Reading a nanobody interface, one substitution at a time

The surface this nanobody covers takes in a short strand, nearby loops and helices, and part of the C-terminal tail of its target, a response regulator receiver protein from Paraburkholderia. The structures and binding effects described here all come from prediction rather than measurement.

Target sequence: MFVILLVDDDTKFLLALRTVLEGEGYRVLSAPDGKIAVATAMQQRPDLIVTDWIMPRVDGVAFCRWLKSRPATDSIPVVMLSAALLPLPAEPPWNVFLRKPVSTERLLEVVASCLDERVRLFGPFTPARNESPVTAASVPQRTLPNEQRD

Starting nanobody: DVQLVESGGGLVQAGGSLRLSCAASGFTISDAITYWGRQAPGKGREWVSGIRSLSGRTAYASSVKGRFTISRDNAKNTLYLQMNNLKPEDTALYYCVKRGWEEIGEGEYILNAFYWGQGTQVTVSS

Structure prediction before any mutation:
């Protein structure tokens, strides 16, 4: 069972998202701001985090940078949600950026993709150490058109 | 305009050492997820070693653990792979890789893309 942490200061939005995710069989944790989210992430070690950008005290960007700067949490995929078009950092500290409002279908698709990403960290490359039947039989095909690989 | 330029490969006897370099431009290496991969003749692509952007945490494939060391010099924007106690099995084209972004909707993005350079050949003779 995957554990998902939702971080947003909008209580009604949190309840709606929780209902959707629990309906898909996920365990859901909630935090109303980035400070509580930090504590929850360290204690509970969720498999995925969905966070708002604009929040009081510790905003979503600061929260994501904190997560990615620590070995204990640096591998947790993060979905950033925003109601506004804001300038993105050149190298965002999150894995996915989605706009609010987000459809249930799009959210569930992204969540499932990110959870698969935890087992497919290497793109088109198979880990040499892990040649398990799954990894050895299927190599991810994620190549940009202009890559310098043959 | 992301660019990755590998160098430092060559021919070496088994038991020898090489240091590979990957000069990065178009992005700040300490802000990105980067790793080394290799491809031996007639074989698939293989992940070798990576370093996390902000935490700097390193990881290694079991076949190279204890022999290879990944590092970076943020001032030079360069990724390194120190390879010691080289074996004939290490013969491959080595390349560095940067994770990248793919647009999945208007203003929506996912970290699903990859950039890599032309690679540098390492040949280990017995």
């Amino acid at each position: 069972m995957f554990v998902i942490l939702l971080v947003d200061d909008d209580t009604k939005f949190l309840l709606a998202l929780r209902t959707v995710l629990e309906g898909e069989g996920y365990r859901v944790l909630s935090a109303p701001d980035g400070k509580i989210a930090v504590a929850t992430a360290m204690q509970q070690r969720p498999d995925l985090i969905v966070t708002d950008w604009i929040m009081p005290r510790v905003d979503g960007v600061a929260f994501c940078r904190w997560l990615k700067s620590r070995p204990a949490t640096d591998s947790i995929p993060v979905v950033m949600l925003s109601a506004a078009l804001l300038p993105l950092p050149a190298e965002p500290p999150w894995n996915v950026f989605l706009r609010k409002p987000v459809s249930t279908e799009r959210l569930l698709e992204v969540v499932a993709s990110c959870l698969d990403e935890r087992v497919r960290l290497f793109g088109p490359f198979t880990p040499a150490r892990n040649e398990s039947p799954v990894t050895a039989a299927s190599v991810p095909q994620r190549t940009l058109p202009n890559e310098q690989r043959d | 305009d992301v660019q990755l330029v590998e160098s430092g490969g060559g021919l070496v006897q088994a038991g020898g050492s090489l240091r590979l370099s990957c000069a990065a431009s178009g992005f700040t290496i300490s802000d990105a997820i980067t790793y080394w991969g290799r491809q031996a003749p007639g074989k698939g692509r293989e992940w070798v070693s990576g370093i996390r952007s902000l935490s700097g945490r390193t990881a290694y494939a079991s076949s190279v653990k204890g022999r290879f060391t990944i590092s970076r010099d943020n001032a030079k924007n360069t990724l390194y792979l120190q390879m010691n106690n080289l074996k004939p099995e290490d013969t491959a084209l080595y390349y560095c890789v940067k994770r990248g972004w793919e647009e999945i909707g208007e203003g929506e993005y996912i970290l699903n893309a990859f950039y890599w350079g032309q690679g540098t050949q390492v040949t280990v003779s017995s």

Residues are numbered sequentially along each chain, without an antibody numbering scheme. Each step alters the binder and is compared with the parent sequence, meaning the best design so far.

Is the Glu108 to Leu variant predicted to bind more tightly than the parent sequence? Result: No, far more weakly. In CDR3, Glu108 forms a salt bridge with target Arg106, hydrogen-bonds to the backbone of target Arg99 and rests against target Leu98. Leucine can make neither polar interaction, which probably explains why the variant cannot be placed reliably.

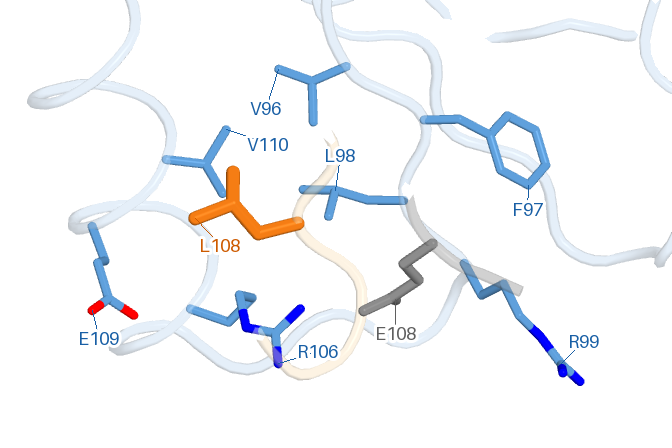
Glu108 to Leu, laid onto the parent pose near target Leu98, Arg99 and Arg106, with the old side chain gray, the new one orange and target residues blue. The close-ups each come from a single predicted structure, whose polar contacts are dashed; the text follows the consensus of the predictions, so the two can differ.

With Leu54 to Gly, does the modelled binder become less sticky? Result: Yes, much less. Leu54, in CDR2, lies against Arg65, Lys68 and Ser69 of a target helix, whereas glycine only grazes Lys68. The pose shifts, and binder Val97 leaves target Phe125. A nonpolar side chain probably helps by covering the hydrocarbon stems of arginine and lysine.

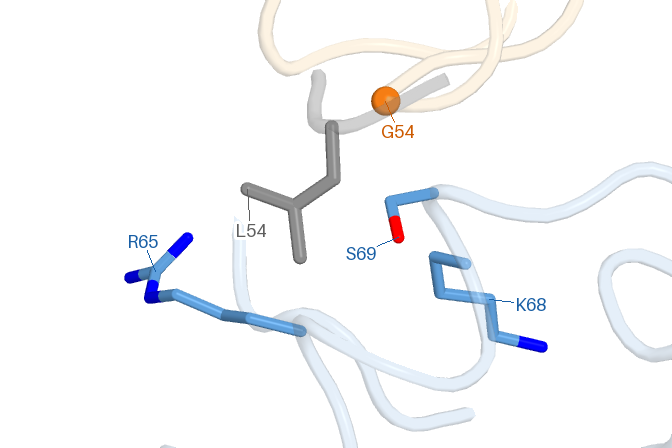
Leu54 to Gly beside target Arg65, Lys68 and Ser69.

What is the predicted consequence of Ser55 to Leu with Lys98 to Asn? Result: Greatly reduced binding. Ser55 in CDR2 hydrogen-bonds to target Asp74 and the backbone of target Lys68, while Lys98 in CDR3 forms a salt bridge with target Glu91. No dependable pose emerges. Losing either the hydroxyl or the charge could be responsible.

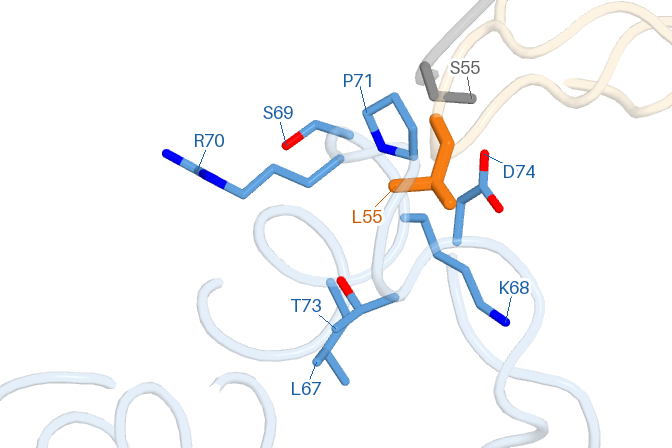
Ser55 to Leu, laid onto the parent pose near target Lys68, Ser69 and Asp74.

Does Trp101 to Leu raise predicted binding? Result: It doesn't; it lowers it. This CDR3 tryptophan spans target Pro92, Trp94 and Asn95, and leucine misses Asn95. As the pose moves, some contacts form, but binder Ile104 and Glu108 lose their hydrogen bonds to target Arg106 and Arg99, respectively. The broad ring seems to suit this loop better.

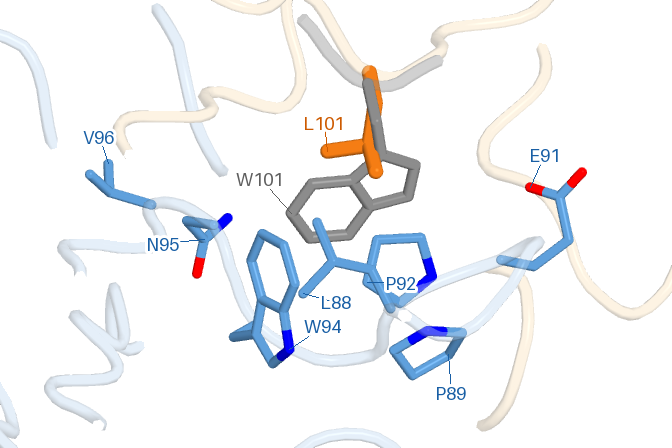
Trp101 to Leu beside target Pro92, Trp94 and Asn95.

Might Lys98 to Arg be expected to bind more poorly? Result: Yes, far more poorly. Arginine keeps the salt bridge with target Glu91, but the pose shifts: binder Trp47 meets target Pro124, and binder Val97 leaves target Phe125. These contacts hardly explain so large a drop, though evidently preserving charge is not enough.

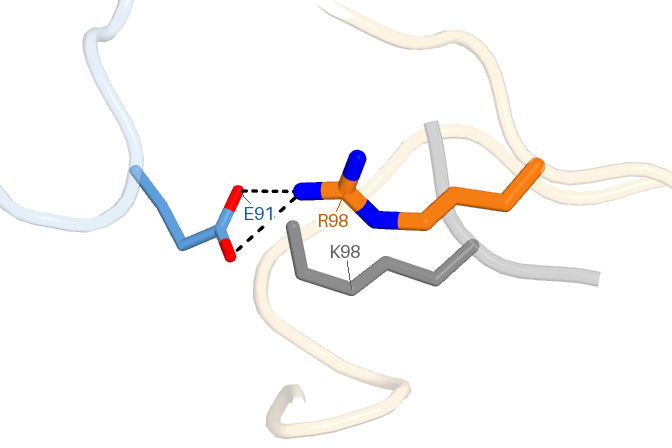
Lys98 to Arg beside target Glu91.

Does Gly107 to Glu with Tyr109 to Pro give tighter predicted binding? Result: No; it is much weaker, and the pose is uncertain. In the parent's CDR3, Gly107 skims target Phe97 and Arg99, and Tyr109 pairs its backbone with target Phe97. Proline lacks an amide hydrogen and could disrupt that pairing, though glutamate might also crowd the strand.

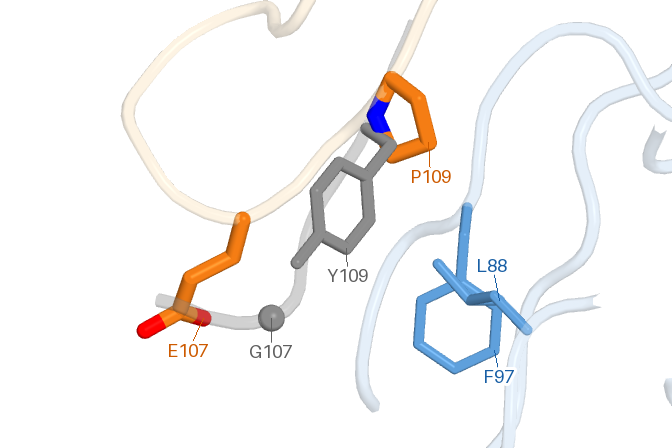
Tyr109 to Pro and Gly107 to Glu, with target Leu88 and Phe97.

With Gly107 to Leu and Phe114 to Val, is the binder predicted to be less sticky? Result: Yes, by a wide margin, with no trustworthy pose. Phe114 in CDR3 normally covers target Phe122, Gly123 and Pro124, and valine offers less surface. Position 107 may also need glycine's flexibility, but neither of its substitutions is tested alone.

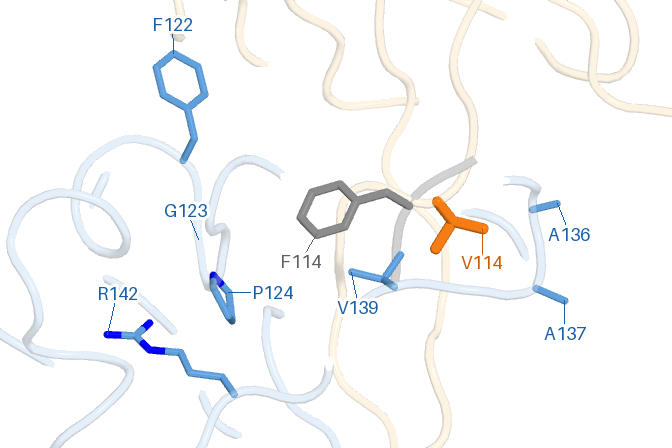
Phe114 to Val near target Phe122, Gly123 and Pro124.

What does Lys98 to Arg with Ile104 to Tyr do to computed binding? Result: It reduces it sharply. The parent's Lys98 salt bridge to target Glu91 and its CDR3 Ile104 backbone bond to target Arg106 cannot be followed, because the variant has no reliable placement. Arg98 is already costly alone, so tyrosine's effect remains unknown.

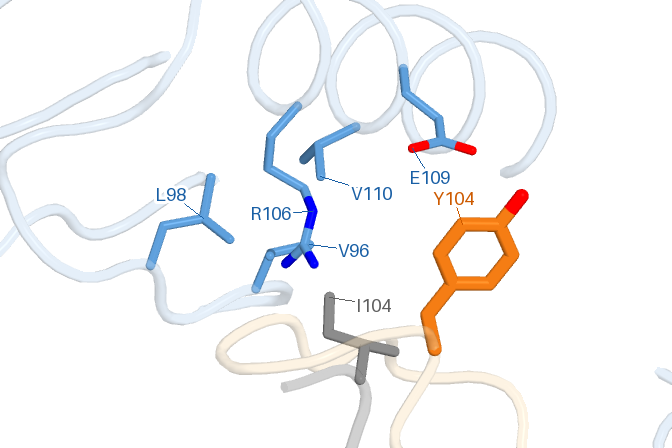
Ile104 to Tyr, laid onto the parent pose near target Val96, Leu98 and Arg106.

Does Asp31 to Glu with Tyr35 to Asp raise predicted binding? Result: It does, and this becomes the parent sequence. Both sit in CDR1. Glu31 still touches target Glu91; Asp35 still touches target Phe125 but lacks tyrosine's hydrogen bond to the backbone of target Phe122. In the shifted pose, binder Arg45 forms a salt bridge with target Glu131, and binder Trp116 meets target Glu131 and Val134. These tail contacts may contribute, but neither substitution can be credited alone.

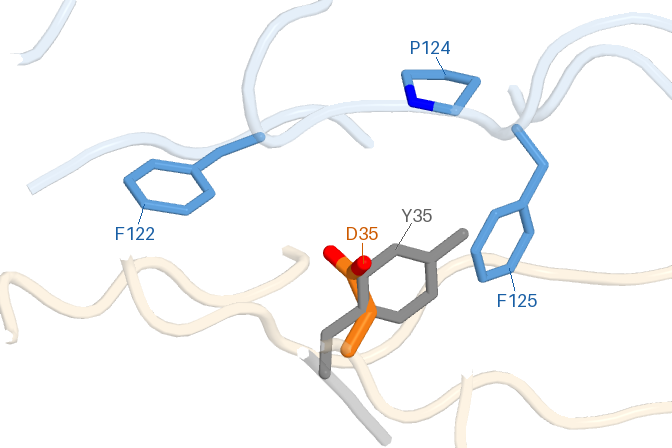
Tyr35 to Asp beside target Phe122, Pro124 and Phe125.

Might Tyr115 to Asn be expected to bind more poorly? Result: Yes, much more poorly. Tyr115, at the end of CDR3, leans on target Val134, while the asparagine variant yields no credible pose. A small polar side chain probably replaces that hydrophobic contact badly, and may also support the loop less well.

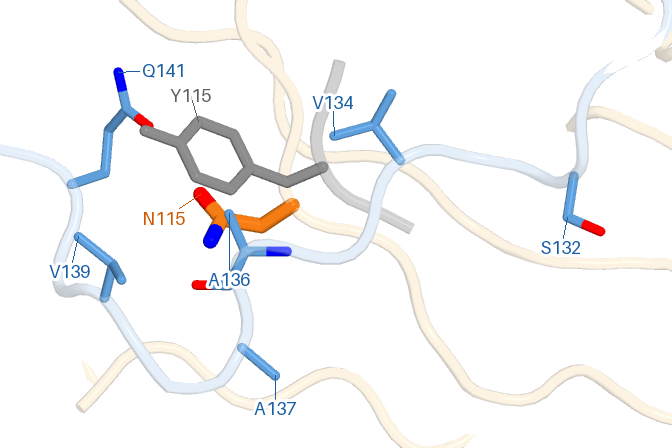
Tyr115 to Asn near target Ser132, Val134 and Ala136.

Does Phe27 to Tyr with Glu31 to Phe bind more tightly in prediction? Result: No; binding is weaker. These CDR1 positions keep their contacts with target Glu91, still faint for position 27. However, the pose shifts, separating binder Arg45 and Trp116 from target Glu131, and binder Leu54 from target Arg65. Removing an acid beside an acid brings no net benefit in this pair.

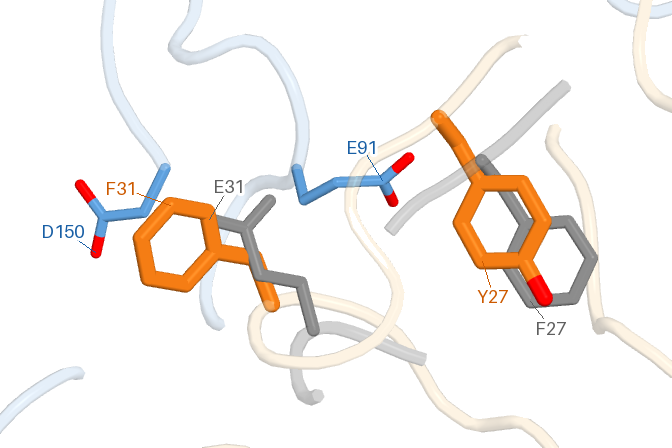
Glu31 to Phe and Phe27 to Tyr, with target Glu91 and Asp150.

With Thr58 to Phe, does the modelled binder become less sticky? Result: Yes, it does. Neither side chain at this CDR2 position steadily contacts the target, so the effect is presumably indirect. Binder Arg45 gains a hydrogen bond to target Asn130, but binder Arg52 loses its salt bridge with target Asp74, and binder Trp116 lets go of the tail's Glu131 and Val134.

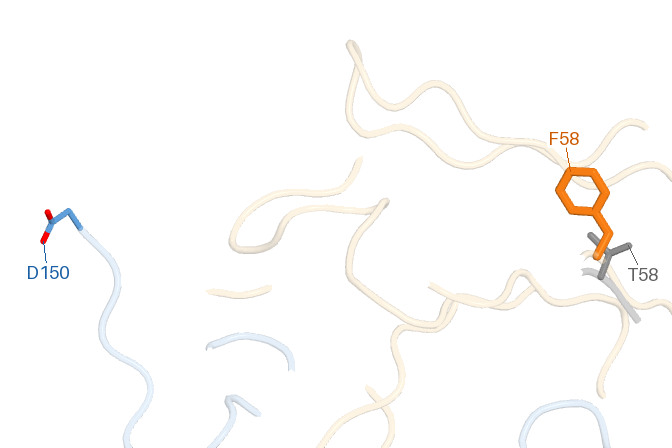
Thr58 to Phe, shown with target Asp150.

What is the predicted consequence of Ser53 to Glu? Result: Enhanced binding, making this the new parent sequence. Serine at this CDR2 position has no steady target contact, whereas glutamate reaches target Lys68. No salt bridge is seen, but its negative charge plausibly suits this basic patch, especially as binder Arg52 now approaches Lys68 too. The gain comes despite losing the contacts of binder Arg45 and Trp116 with target Glu131 and Val134.

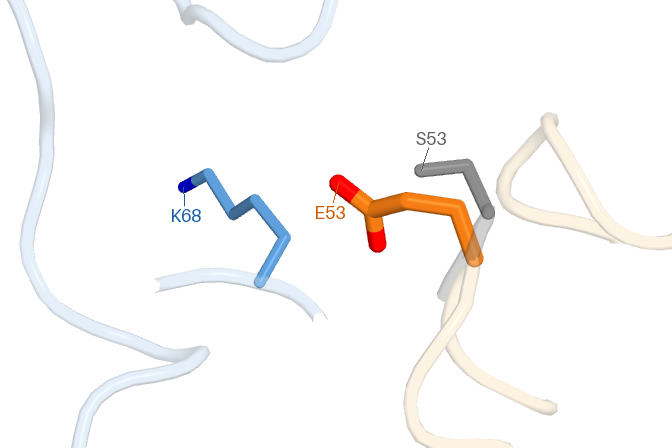
Ser53 to Glu beside target Lys68.

Does Leu54 to Ala raise predicted binding? Result: It doesn't; it lowers it. Leucine here touches target Arg65 and Lys68, while alanine touches Lys68 and Ser69. The binder shifts, and its Arg52 loses the salt bridge to target Asp74. As with glycine, a short side chain appears unable to reach Arg65.

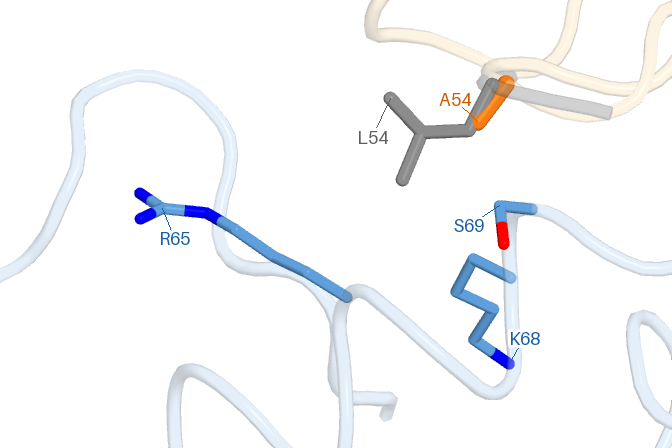
Leu54 to Ala beside target Arg65, Lys68 and Ser69.

Might Ala59 to Ile be expected to bind more poorly? Result: Yes, poorer binding is expected. Both CDR2 side chains touch target Phe122, but the bulkier one seems to displace its neighbours. Binder Ile33 leaves target Phe122, binder Asp35 leaves target Phe125, and the salt bridge from binder Arg52 to target Asp74 breaks.

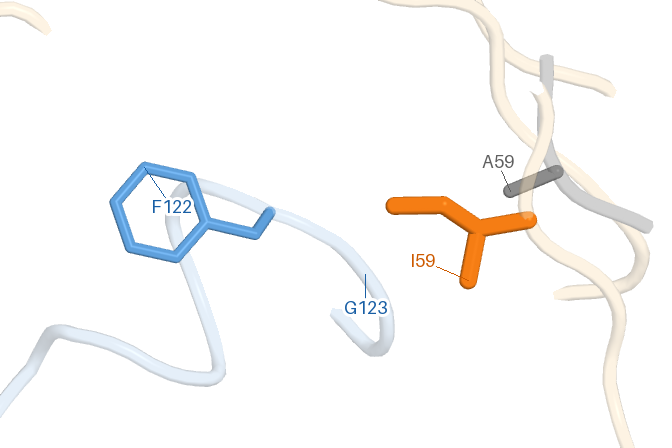
Ala59 to Ile beside target Phe122 and Gly123.

Is Gly50 to Ile with Ile110 to Ser predicted to bind more tightly? Result: No, more weakly. In CDR2, position 50 trades a faint contact with target Phe122 for one with target Leu121. In CDR3, Ile110 sits against target Val96, which serine merely brushes. Binder Ile33 again leaves target Phe122, and binder Arg52 loses its salt bridge. Added bulk, lost hydrophobic contact or both could be responsible.

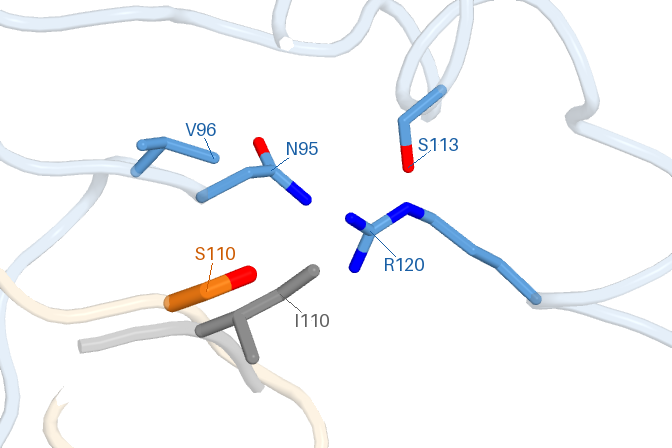
Ile110 to Ser near target Asn95 and Val96.

The best design carries Asp31 to Glu, Tyr35 to Asp and Ser53 to Glu. It has a confidently modelled interface and is predicted to bind far better than the start.

Final nanobody: DVQLVESGGGLVQAGGSLRLSCAASGFTISEAITDWGRQAPGKGREWVSGIRELSGRTAYASSVKGRFTISRDNAKNTLYLQMNNLKPEDTALYYCVKRGWEEIGEGEYILNAFYWGQGTQVTVSS

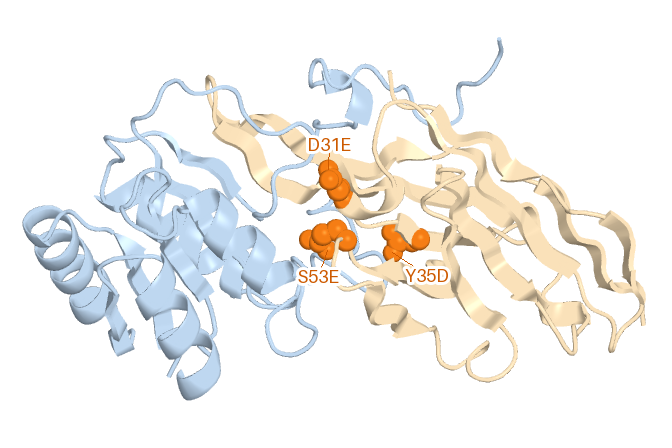
The final complex, with the target pale blue, the binder pale orange and side chains that differ from the start as orange spheres.

What does this target want? Along its Pro92 loop, adjoining strand and Arg106, the predictions favor an intact CDR3: a broad aromatic at 101, glutamate at 108 and, less certainly, backbone pairing at 109 and a hydrophobe at 110. Opposite target Glu91, they prefer lysine to arginine at binder position 98.

Around target Arg65, Lys68 and Asp74, they favor CDR2 with an acid at 53 and leucine's reach at 54, while binder Arg52, Ser55 and Arg57 engage Asp74. Toward the target's tail, they favor a small residue at binder position 59, tyrosine at 115, and Glu31 with Asp35 as a pair. They disfavor trimming the hydrophobic contacts or adding bulk at 58 or 59, since even a substitution that keeps its own contact can unsettle the rest.